The target is competence protein ComK from an unclassified Ammoniphilus, possibly just one domain of it: MAAEPILVKDRGEATRLILFDEEKILPYTTHRFVNQLFQLFFLDLVSIQQYVQERISKKQLLPIPISPQQVIFPLRKQSHDELRTRGFLWVMHRQIDQVSSFRAKMNHSEIVLLNGQRILVPYTARFVQQQIRDSYYIEFCFQHTPLQFPQSLRPSLSGQAIAAAPTELQVELLRIAESIRKYASR

The starting binder is a 125-residue nanobody: DVQLVESGGGLVQPGGSLRLSCAASGRTLSIYAVGWFRQAPGKAREFVVAISASGITKDAVSLEGRFTISRDNAKNTVYLQINSLRPEDTAVYYCASGRVFFRRLLGNPGAYSYWGQGTLVTVSS

Predicted structure:
Amino acid sequence: MAAEPILVKDRGEATRLILFDEEKILPYTTHRFVNQLFQLFFLDLVSIQQYVQERISKKQLLPIPISPQQVIFPLRKQSHDELRTRGFLWVMHRQIDQVSSFRAKMNHSEIVLLNGQRILVPYTARFVQQQIRDSYYIEFCFQHTPLQFPQSLRPSLSGQAIAAAPTELQVELLRIAESIRKYASR
Amino acid sequence: DVQLVESGGGLVQPGGSLRLSCAASGRTLSIYAVGWFRQAPGKAREFVVAISASGITKDAVSLEGRFTISRDNAKNTVYLQINSLRPEDTAVYYCASGRVFFRRLLGNPGAYSYWGQGTLVTVSS
């Protein structure tokens, strides 16, 4: 999974969602998508963020474990002084094949996903590789906290304050979350 | 580490209300989930209500919303408001705290690392 902020003509900021075997354009920001994804996985983000900060001693660009084998981490898509999109790129660490320097732009690198998709980011390859190493370290730490993993940790709409029938958006987000869970072991 | 002290238990008539307090010392509760559990004589301990570090609550469905949890991080204290008390609510009430990453685990006593000694609530005419 990668969730890339994009601009869509006549619609503004949207999300290009890259899954293993499909790609979708979502009519909302990566921030909104990721927050809804966290809700579907029942994350207590305060507890998780504090846990991560204790382990890797940084306050920004925190990798977020959403399951025993699934960690997503944020990167800025565009440099601060260009301000074309405000959203972060979110990438699942285990979906990255390689990262290489992008020779045509200083301090840029290209993330190559396992499905062959390529994402240009305004970071050096060394910086991106460090974020990936942090994500693998957090995965390791998280897997060694066994009291936190019930036998079935499926995404669900249960526990939300909304009692109404699920919207088409909520149903689609649930399908996407189940797809992410299904392909985590790859 | 965290030490938890419950207070506010006592004898109450059916239909009455009671407020239990759980005061913590040693560490702040701001990064911990806090749960209330109860145990009647001769019965298994049962989940009552909990609040996550992010402030999300979960209650036992069988209790029909009569139990309300709130958190005051400035006082390092969690409260349990019990309304419409019934004789079957008679139990020792325990406060527990733990780092709970997933809200589905709020009802699981195994997710909690620190436990108070309990406070007795008796509902009798």
């Amino acid at each position: 999974m990668a969730a890339e902020p994009i601009l869509v003509k006549d619609r503004g900021e949207a999300t290009r969602l890259i899954l293993f075997d499909e790609e979708k354009i979502l009519p909302y920001t990566t921030h909104r998508f990721v927050n809804q994804l966290f809700q579907l996985f029942f994350l207590d983000l305060v507890s998780i963020q504090q846990y991560v900060q204790e382990r890797i001693s940084k306050k920004q660009l925190l990798p977020i474990p959403i399951s025993p084998q699934q960690v997503i981490f944020p990167l800025r898509k565009q440099s601060h002084d260009e301000l074309r999109t405000r959203g972060f790129l979110w990438v699942m660490h285990r979906q990255i094949d390689q990262v290489s320097s992008f020779r045509a732009k200083m301090n840029h690198s290209e993330i190559v996903l396992l499905n062959g998709q390529r994402i240009l980011v305004p970071y050096t390859a060394r910086f991106v590789q460090q974020q990936i190493r942090d994500s693998y370290y957090i995965e390791f730490c998280f897997q060694h906290t066994p009291l936190q993993f019930p036998q079935s940790l499926r995404p669900s709409l249960s526990g939300q304050a909304i009692a109404a029938a699920p919207t088409e958006l909520q149903v689609e987000l649930l399908r996407i979350a189940e797809s992410i869970r299904k392909y985590a072991s790859r | 580490d965290v030490q938890l002290v419950e207070s506010g238990g006592g004898l109450v008539q059916p239909g009455g209300s009671l407020r239990l307090s759980c005061a913590a010392s040693g560490r702040t509760l701001s990064i911990y989930a806090v749960g209330w559990f109860r145990q009647a004589p001769g019965k298994a301990r049962e989940f009552v209500v909990a609040i996550s570090a992010s402030g999300i609550t979960k209650d036992a469905v069988s209790l029909e919303g009569r139990f309300t949890i709130s958190r005051d991080n400035a006082k390092n204290t969690v409260y349990l408001q019990i309304n419409s008390l019934r004789p079957e609510d008679t139990a020792v009430y325990y406060c527990a705290s733990g780092r709970v990453f997933f809200r589905r685990l709020l009802g699981n006593p195994g997710a909690y690392s620190y436990w108070g000694q309990g406070t007795l609530v008796t509902v009798s005419s």

The site combines helical residues of ComK, including V46, I48, Y51, E54 and F142, with loops carrying F42 to D44 and Q148 to L153. The nanobody's CDR2 sits against the target's D44 and V46, while CDR3 reaches across the neighboring, largely hydrophobic surface. Numbering runs sequentially along each chain, without an antibody scheme.

Every structure and binding effect here is computed, not measured. Each candidate is compared with the parent sequence, the best design up to that point.

## Candidate 1: S54->Y + F101->D

With S54->Y + F101->D, the binder is predicted to bind much less strongly, and it cannot be placed reliably. In the parent, CDR2's S54 hydrogen-bonds to the target's D44, and CDR3's F101 nestles among the target's I48, Y51 and F142. Crowding the first spot or burying a charge in the second could each be responsible.

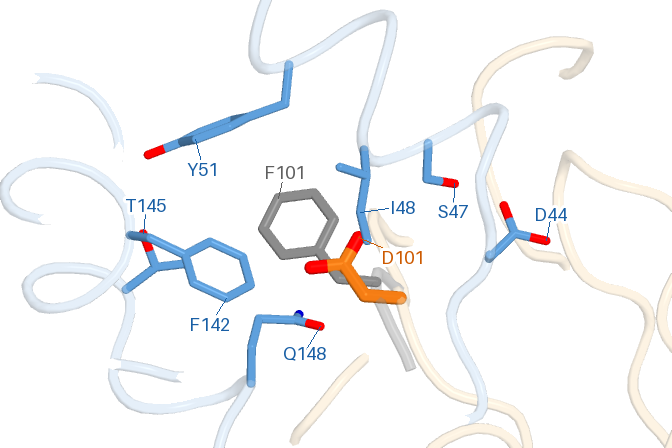
F101->D, overlaid on the parent's pose near D44, I48, Y51 and F142, with the old side chain gray, the new one orange and target residues blue. Throughout, dashed lines are the polar contacts of just the one model drawn; some don't hold up in repeat predictions, and the text doesn't count them.

## Candidate 2: S54->K

Modeling suggests that S54->K alone costs a great deal of affinity, leaving the binding position uncertain. Lysine might seem a natural partner for the target's acidic D44, but serine's short hydroxyl probably fits beside D44 and V46 in a way a long chain cannot.

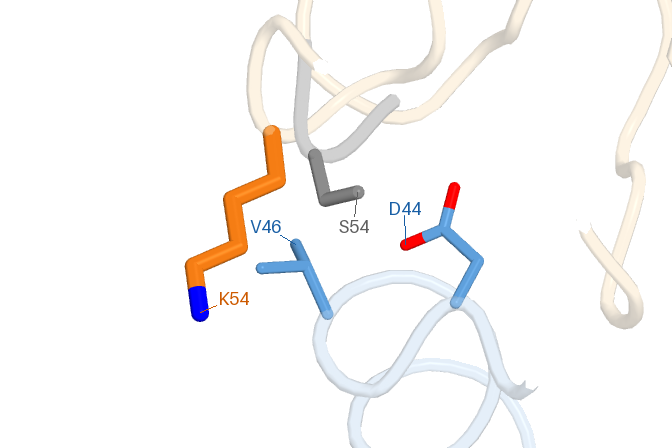
S54->K beside the target's D44 and V46.

## Candidate 3: V100->M + F101->W

Should V100->M + F101->W be made, predicted recognition deteriorates sharply, and no dependable complex emerges. The binder's V100 only grazes the target, whereas F101 is closely surrounded. Tryptophan may be too large there, though methionine could share the blame.

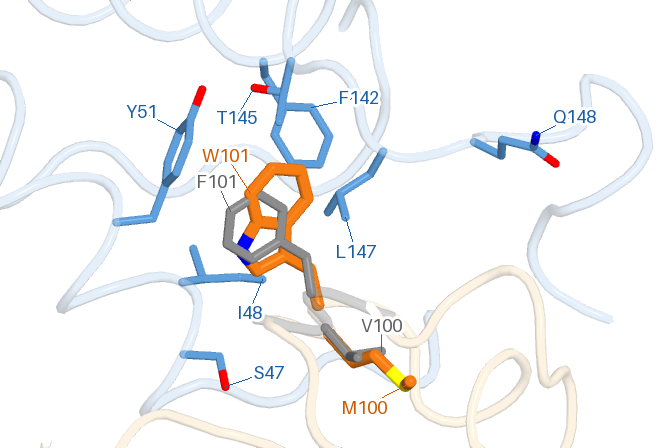
F101->W, made with V100->M, near the target's I48, Y51 and F142.

## Candidate 4: A53->H

Given A53->H, the binder is expected to bind far more weakly, with no trustworthy placement. CDR2's A53 rests its methyl group against the target's V46, and there may be no room for a ring.

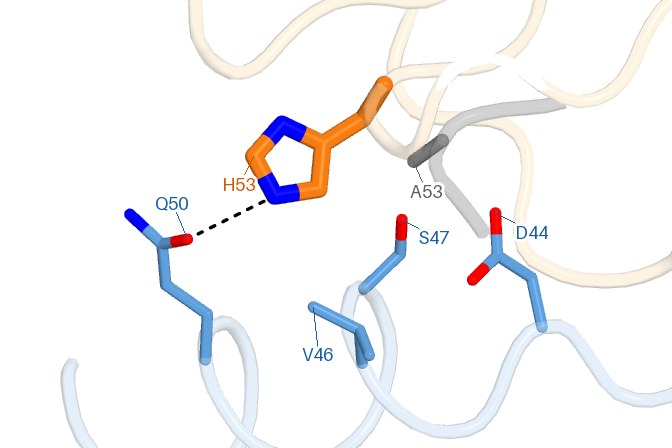
A53->H near the target's D44, V46 and Q50.

## Candidate 5: S52->D

Upon S52->D, modeled affinity falls steeply and the pose becomes uncertain. CDR2's S52 hydrogen-bonds to the target's D44. Aspartate would replace a hydrogen-bond donor with a second negative charge, which likely repels.

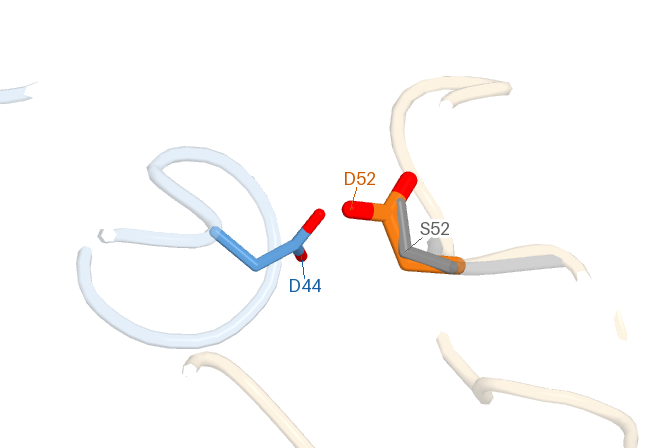
S52->D, overlaid on the parent's pose beside the target's D44.

## Candidate 6: R104->I

With R104->I, predicted recognition improves, and this becomes the parent sequence. Arginine at this CDR3 position touches the target's F42 and hydrogen-bonds to the backbone of its R154. Isoleucine keeps only the F42 contact, while the binder's R103 gains a bond to the target's G159 backbone. A compact hydrophobic group may suit F42 better, though the contacts only partly explain the gain.

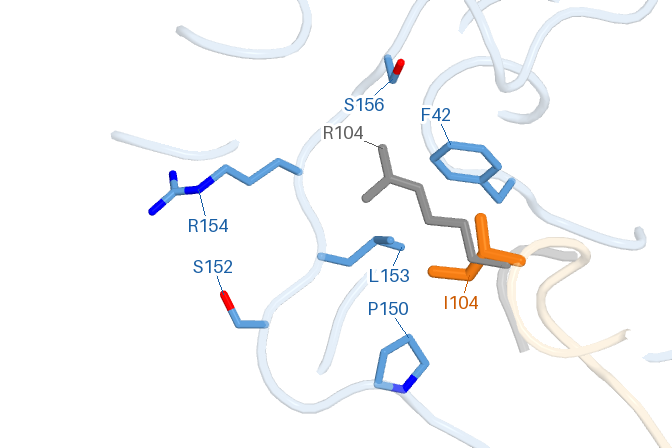
R104->I near the target's F42, P150 and R154.

## Candidate 7: I31->T + F101->I

Carrying I31->T + F101->I, the binder is predicted to bind about as strongly, so the parent stays. In CDR1, threonine keeps the contact with the target's Q50 and adds V46. Isoleucine at 101 preserves the backbone bond to the target's D44 and still meets I48 and Y51, trading S47 and Q148 for F142 and L147. An aromatic ring seems dispensable here, at least alongside T31.

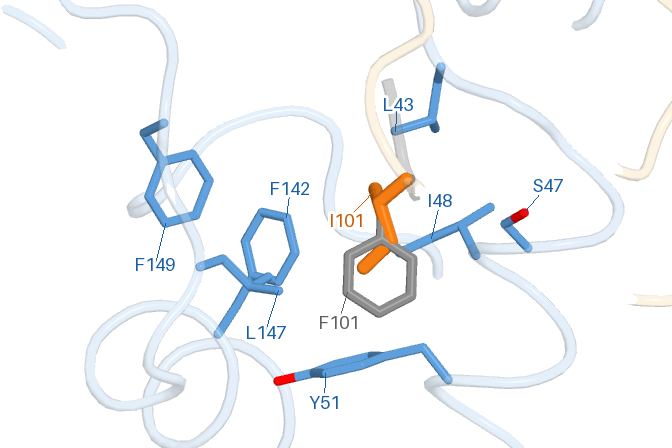
F101->I among the target's I48, Y51, F142 and L147.

## Candidate 8: R99->E

Modeling points to a large loss of affinity upon R99->E. CDR3's R99 forms a salt bridge with the target's E54, and glutamate turns that pairing into neighboring negative charges. The backbone bond to the target's Q148 survives, so charge reversal is the likely cause.

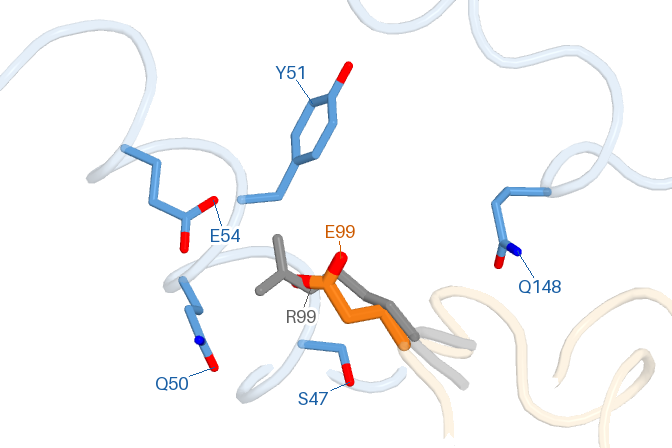
R99->E near the target's Y51, E54 and Q148.

## Candidate 9: R103->L

Should R103->L be made, recognition is expected to worsen. CDR3's R103 hydrogen-bonds to the target backbone at Q39, L43 and G159. Leucine keeps the main-chain pairing with the target's F42, but its side chain cannot make those bonds. The binder's I104 also loses touch with F42, suggesting the loop sits less well.

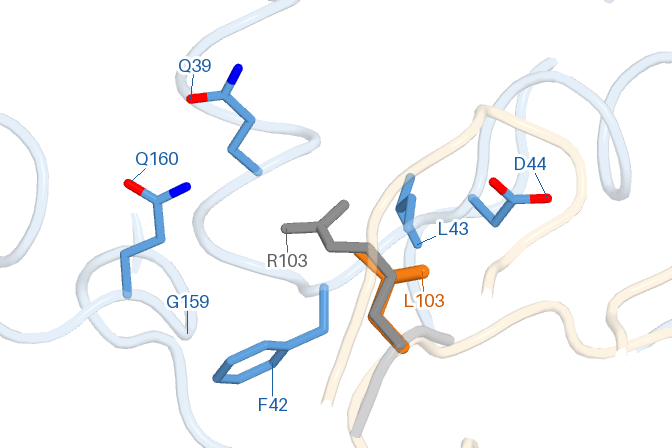
R103->L near the target's Q39, F42, L43 and G159.

## Candidate 10: A53->W

With A53->W, predicted binding is much weaker, and the binder finds no convincing position. As with histidine, the likely problem is bulk where alanine lies close to the target's V46.

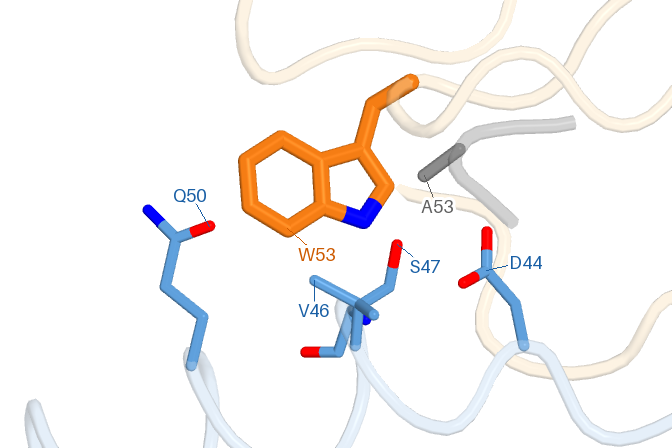
A53->W near the target's D44, V46 and Q50.

## Candidate 11: I31->T + F102->Y

Modeling suggests that the binder gains affinity upon I31->T + F102->Y, and both mutations enter the parent sequence. Tyrosine keeps CDR3's ring against the target's L43, F149, P150 and L153, exchanges F42 for F142, and adds a hydrogen bond to the I66 backbone. The binder's T31 shifts from the target's Q50 to V46. A hydroxyl finding a partner within a greasy patch is an appealing explanation, but neither mutation is tested alone.

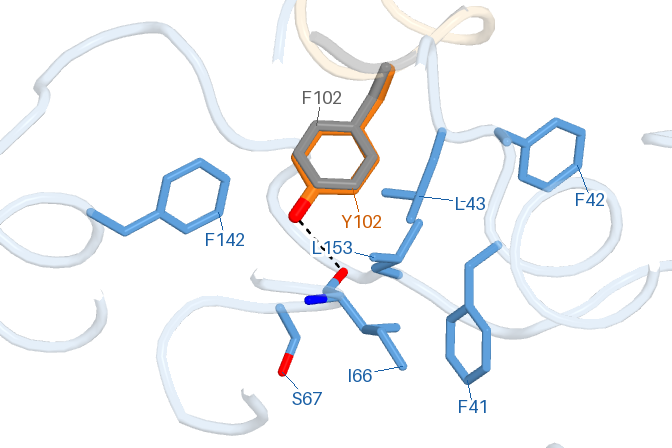
F102->Y among the target's L43, I66, F142 and L153.

## Candidate 12: F101->M

Should F101->M be made, computed recognition deteriorates greatly. Methionine retains the backbone bond to the target's D44 and contacts with S47 and I48, but loses Y51, F142, T145 and Q148. Since isoleucine reaches Y51 and F142 in candidate 7, filling this pocket probably takes the right shape as well as hydrophobicity.

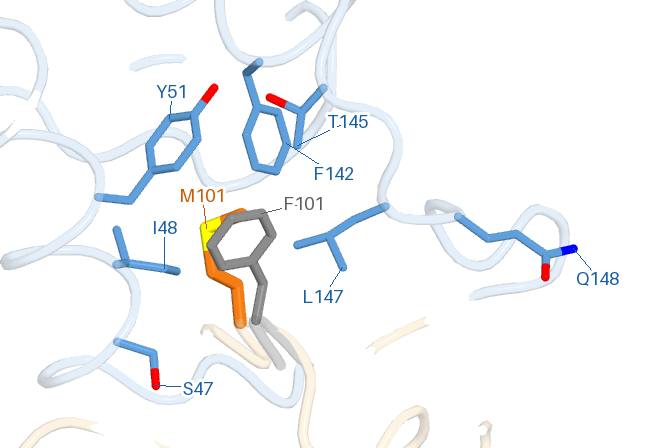
F101->M near the target's S47, I48, Y51 and F142.

## Candidate 13: A53->S + I104->R

Given A53->S + I104->R, the binder is predicted to bind far less strongly, with its placement in doubt. Serine adds polarity beside the target's V46, and arginine replaces a hydrophobic contact with its F42 and P150. The starting design docks with R104, hinting that serine contributes, but the effects cannot be separated.

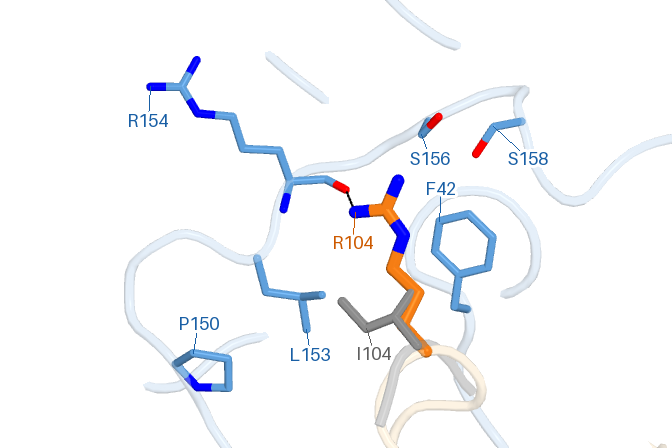
I104->R near the target's F42, P150 and R154.

## Candidate 14: L105->P

Upon L105->P, modeled affinity drops heavily and no reliable pose remains. CDR3's L105 lies against the target's Q148, F149 and P150. Proline has less reach and restricts the backbone, so it may both weaken those contacts and distort the loop.

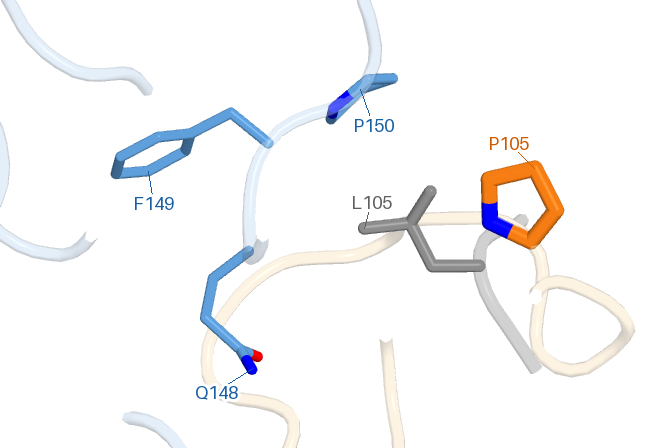
L105->P, overlaid on the parent's pose beside the target's Q148, F149 and P150.

## Candidate 15: R103->Y

With R103->Y, recognition is predicted to improve, making this the parent sequence. Tyrosine gives up arginine's bonds to the target's L43 and G159 backbone but keeps those to Q39 and F42, and its ring lies against F42 and L43. The binder's F101 also gains contact with the target's F149. Positive charge appears unnecessary at 103 when a ring can supply both packing and a hydrogen bond.

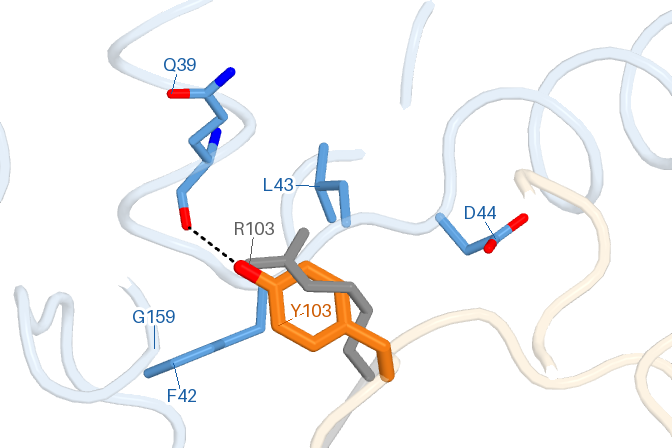
R103->Y near the target's Q39, F42 and L43.

## Candidate 16: Y103->L

After Y103->L, the binder is expected to bind much more weakly. Leucine still pairs with the target's F42 but loses the Q39 bond and L43 contact, while the binder's F101 and I104 part from the target's F149 and F42, respectively. Arginine and tyrosine both reach the Q39 backbone and both outperform leucine, suggesting that this bond matters.

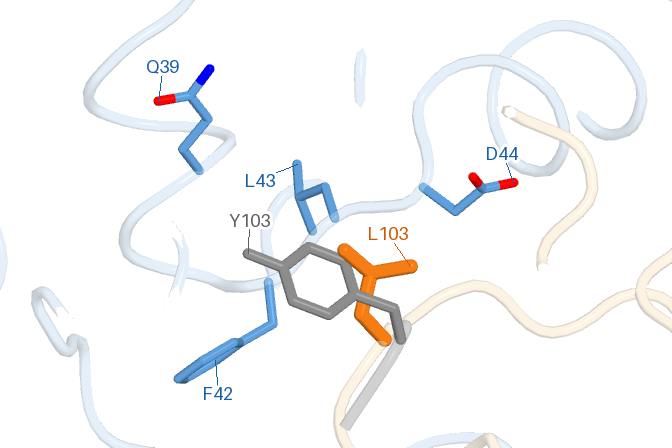
Y103->L near the target's Q39, F42, L43 and D44.

## Candidate 17: Y102->F + I104->L

Modeling suggests a large loss of affinity upon Y102->F + I104->L. Phenylalanine keeps most of the hydrophobic contacts but loses the target's P150 and the bond to its I66 backbone. Leucine touches the target's F42 just as isoleucine does. The missing hydroxyl is the more visible explanation, although the leucine may contribute.

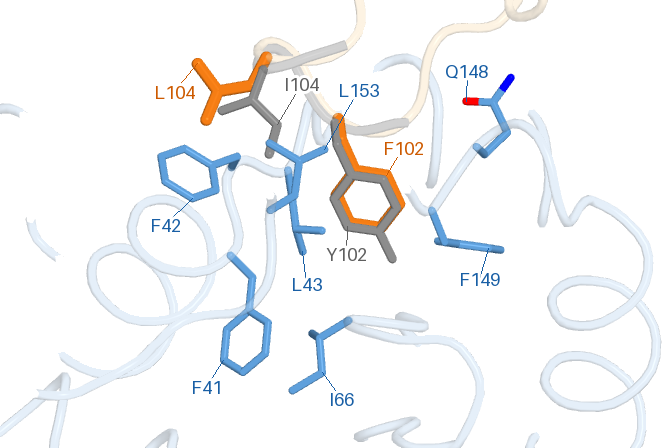
Y102->F, made with I104->L, near the target's F42, I66, F149 and L153.

## The resulting design

The best design is candidate 15: DVQLVESGGGLVQPGGSLRLSCAASGRTLSTYAVGWFRQAPGKAREFVVAISASGITKDAVSLEGRFTISRDNAKNTVYLQINSLRPEDTAVYYCASGRVFYYILLGNPGAYSYWGQGTLVTVSS

It carries I31->T + F102->Y + R103->Y + R104->I and is predicted to bind far better than the starting nanobody, with a confidently modeled interface.

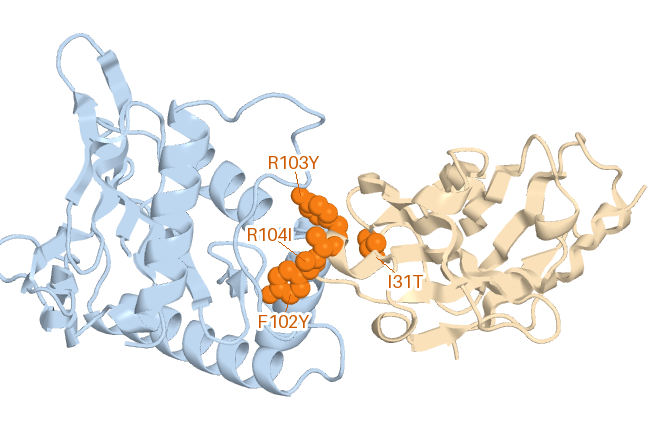
The final complex, with the target pale blue, the binder pale orange and side chains that differ from the start as orange spheres.

## What ComK wants from a binder

The predictions favor a largely hydrophobic CDR3 whose backbone pairs with the target's F42 and D44. Binder position 101 should fill the pocket formed by the target's I48, Y51 and F142, as phenylalanine does and isoleucine may. Tyrosines suit 102 and 103, combining ring contacts with hydrogen bonds to the target backbone at I66 and Q39, though the evidence is cleaner for 103. Isoleucine at 104 and leucine at 105 cover the target's F42 and Q148 to P150, while arginine at 99 complements its E54.

In CDR2, the predictions favor small residues: serines at 52 and 54 to bond with the target's D44, and alanine at 53 against its V46. Threonine at 31 is compatible, with no benefit shown on its own. They disfavor bulk at 53 or 54, acidic residues at 52 or 99, methionine at 101, leucine at 103 and proline at 105.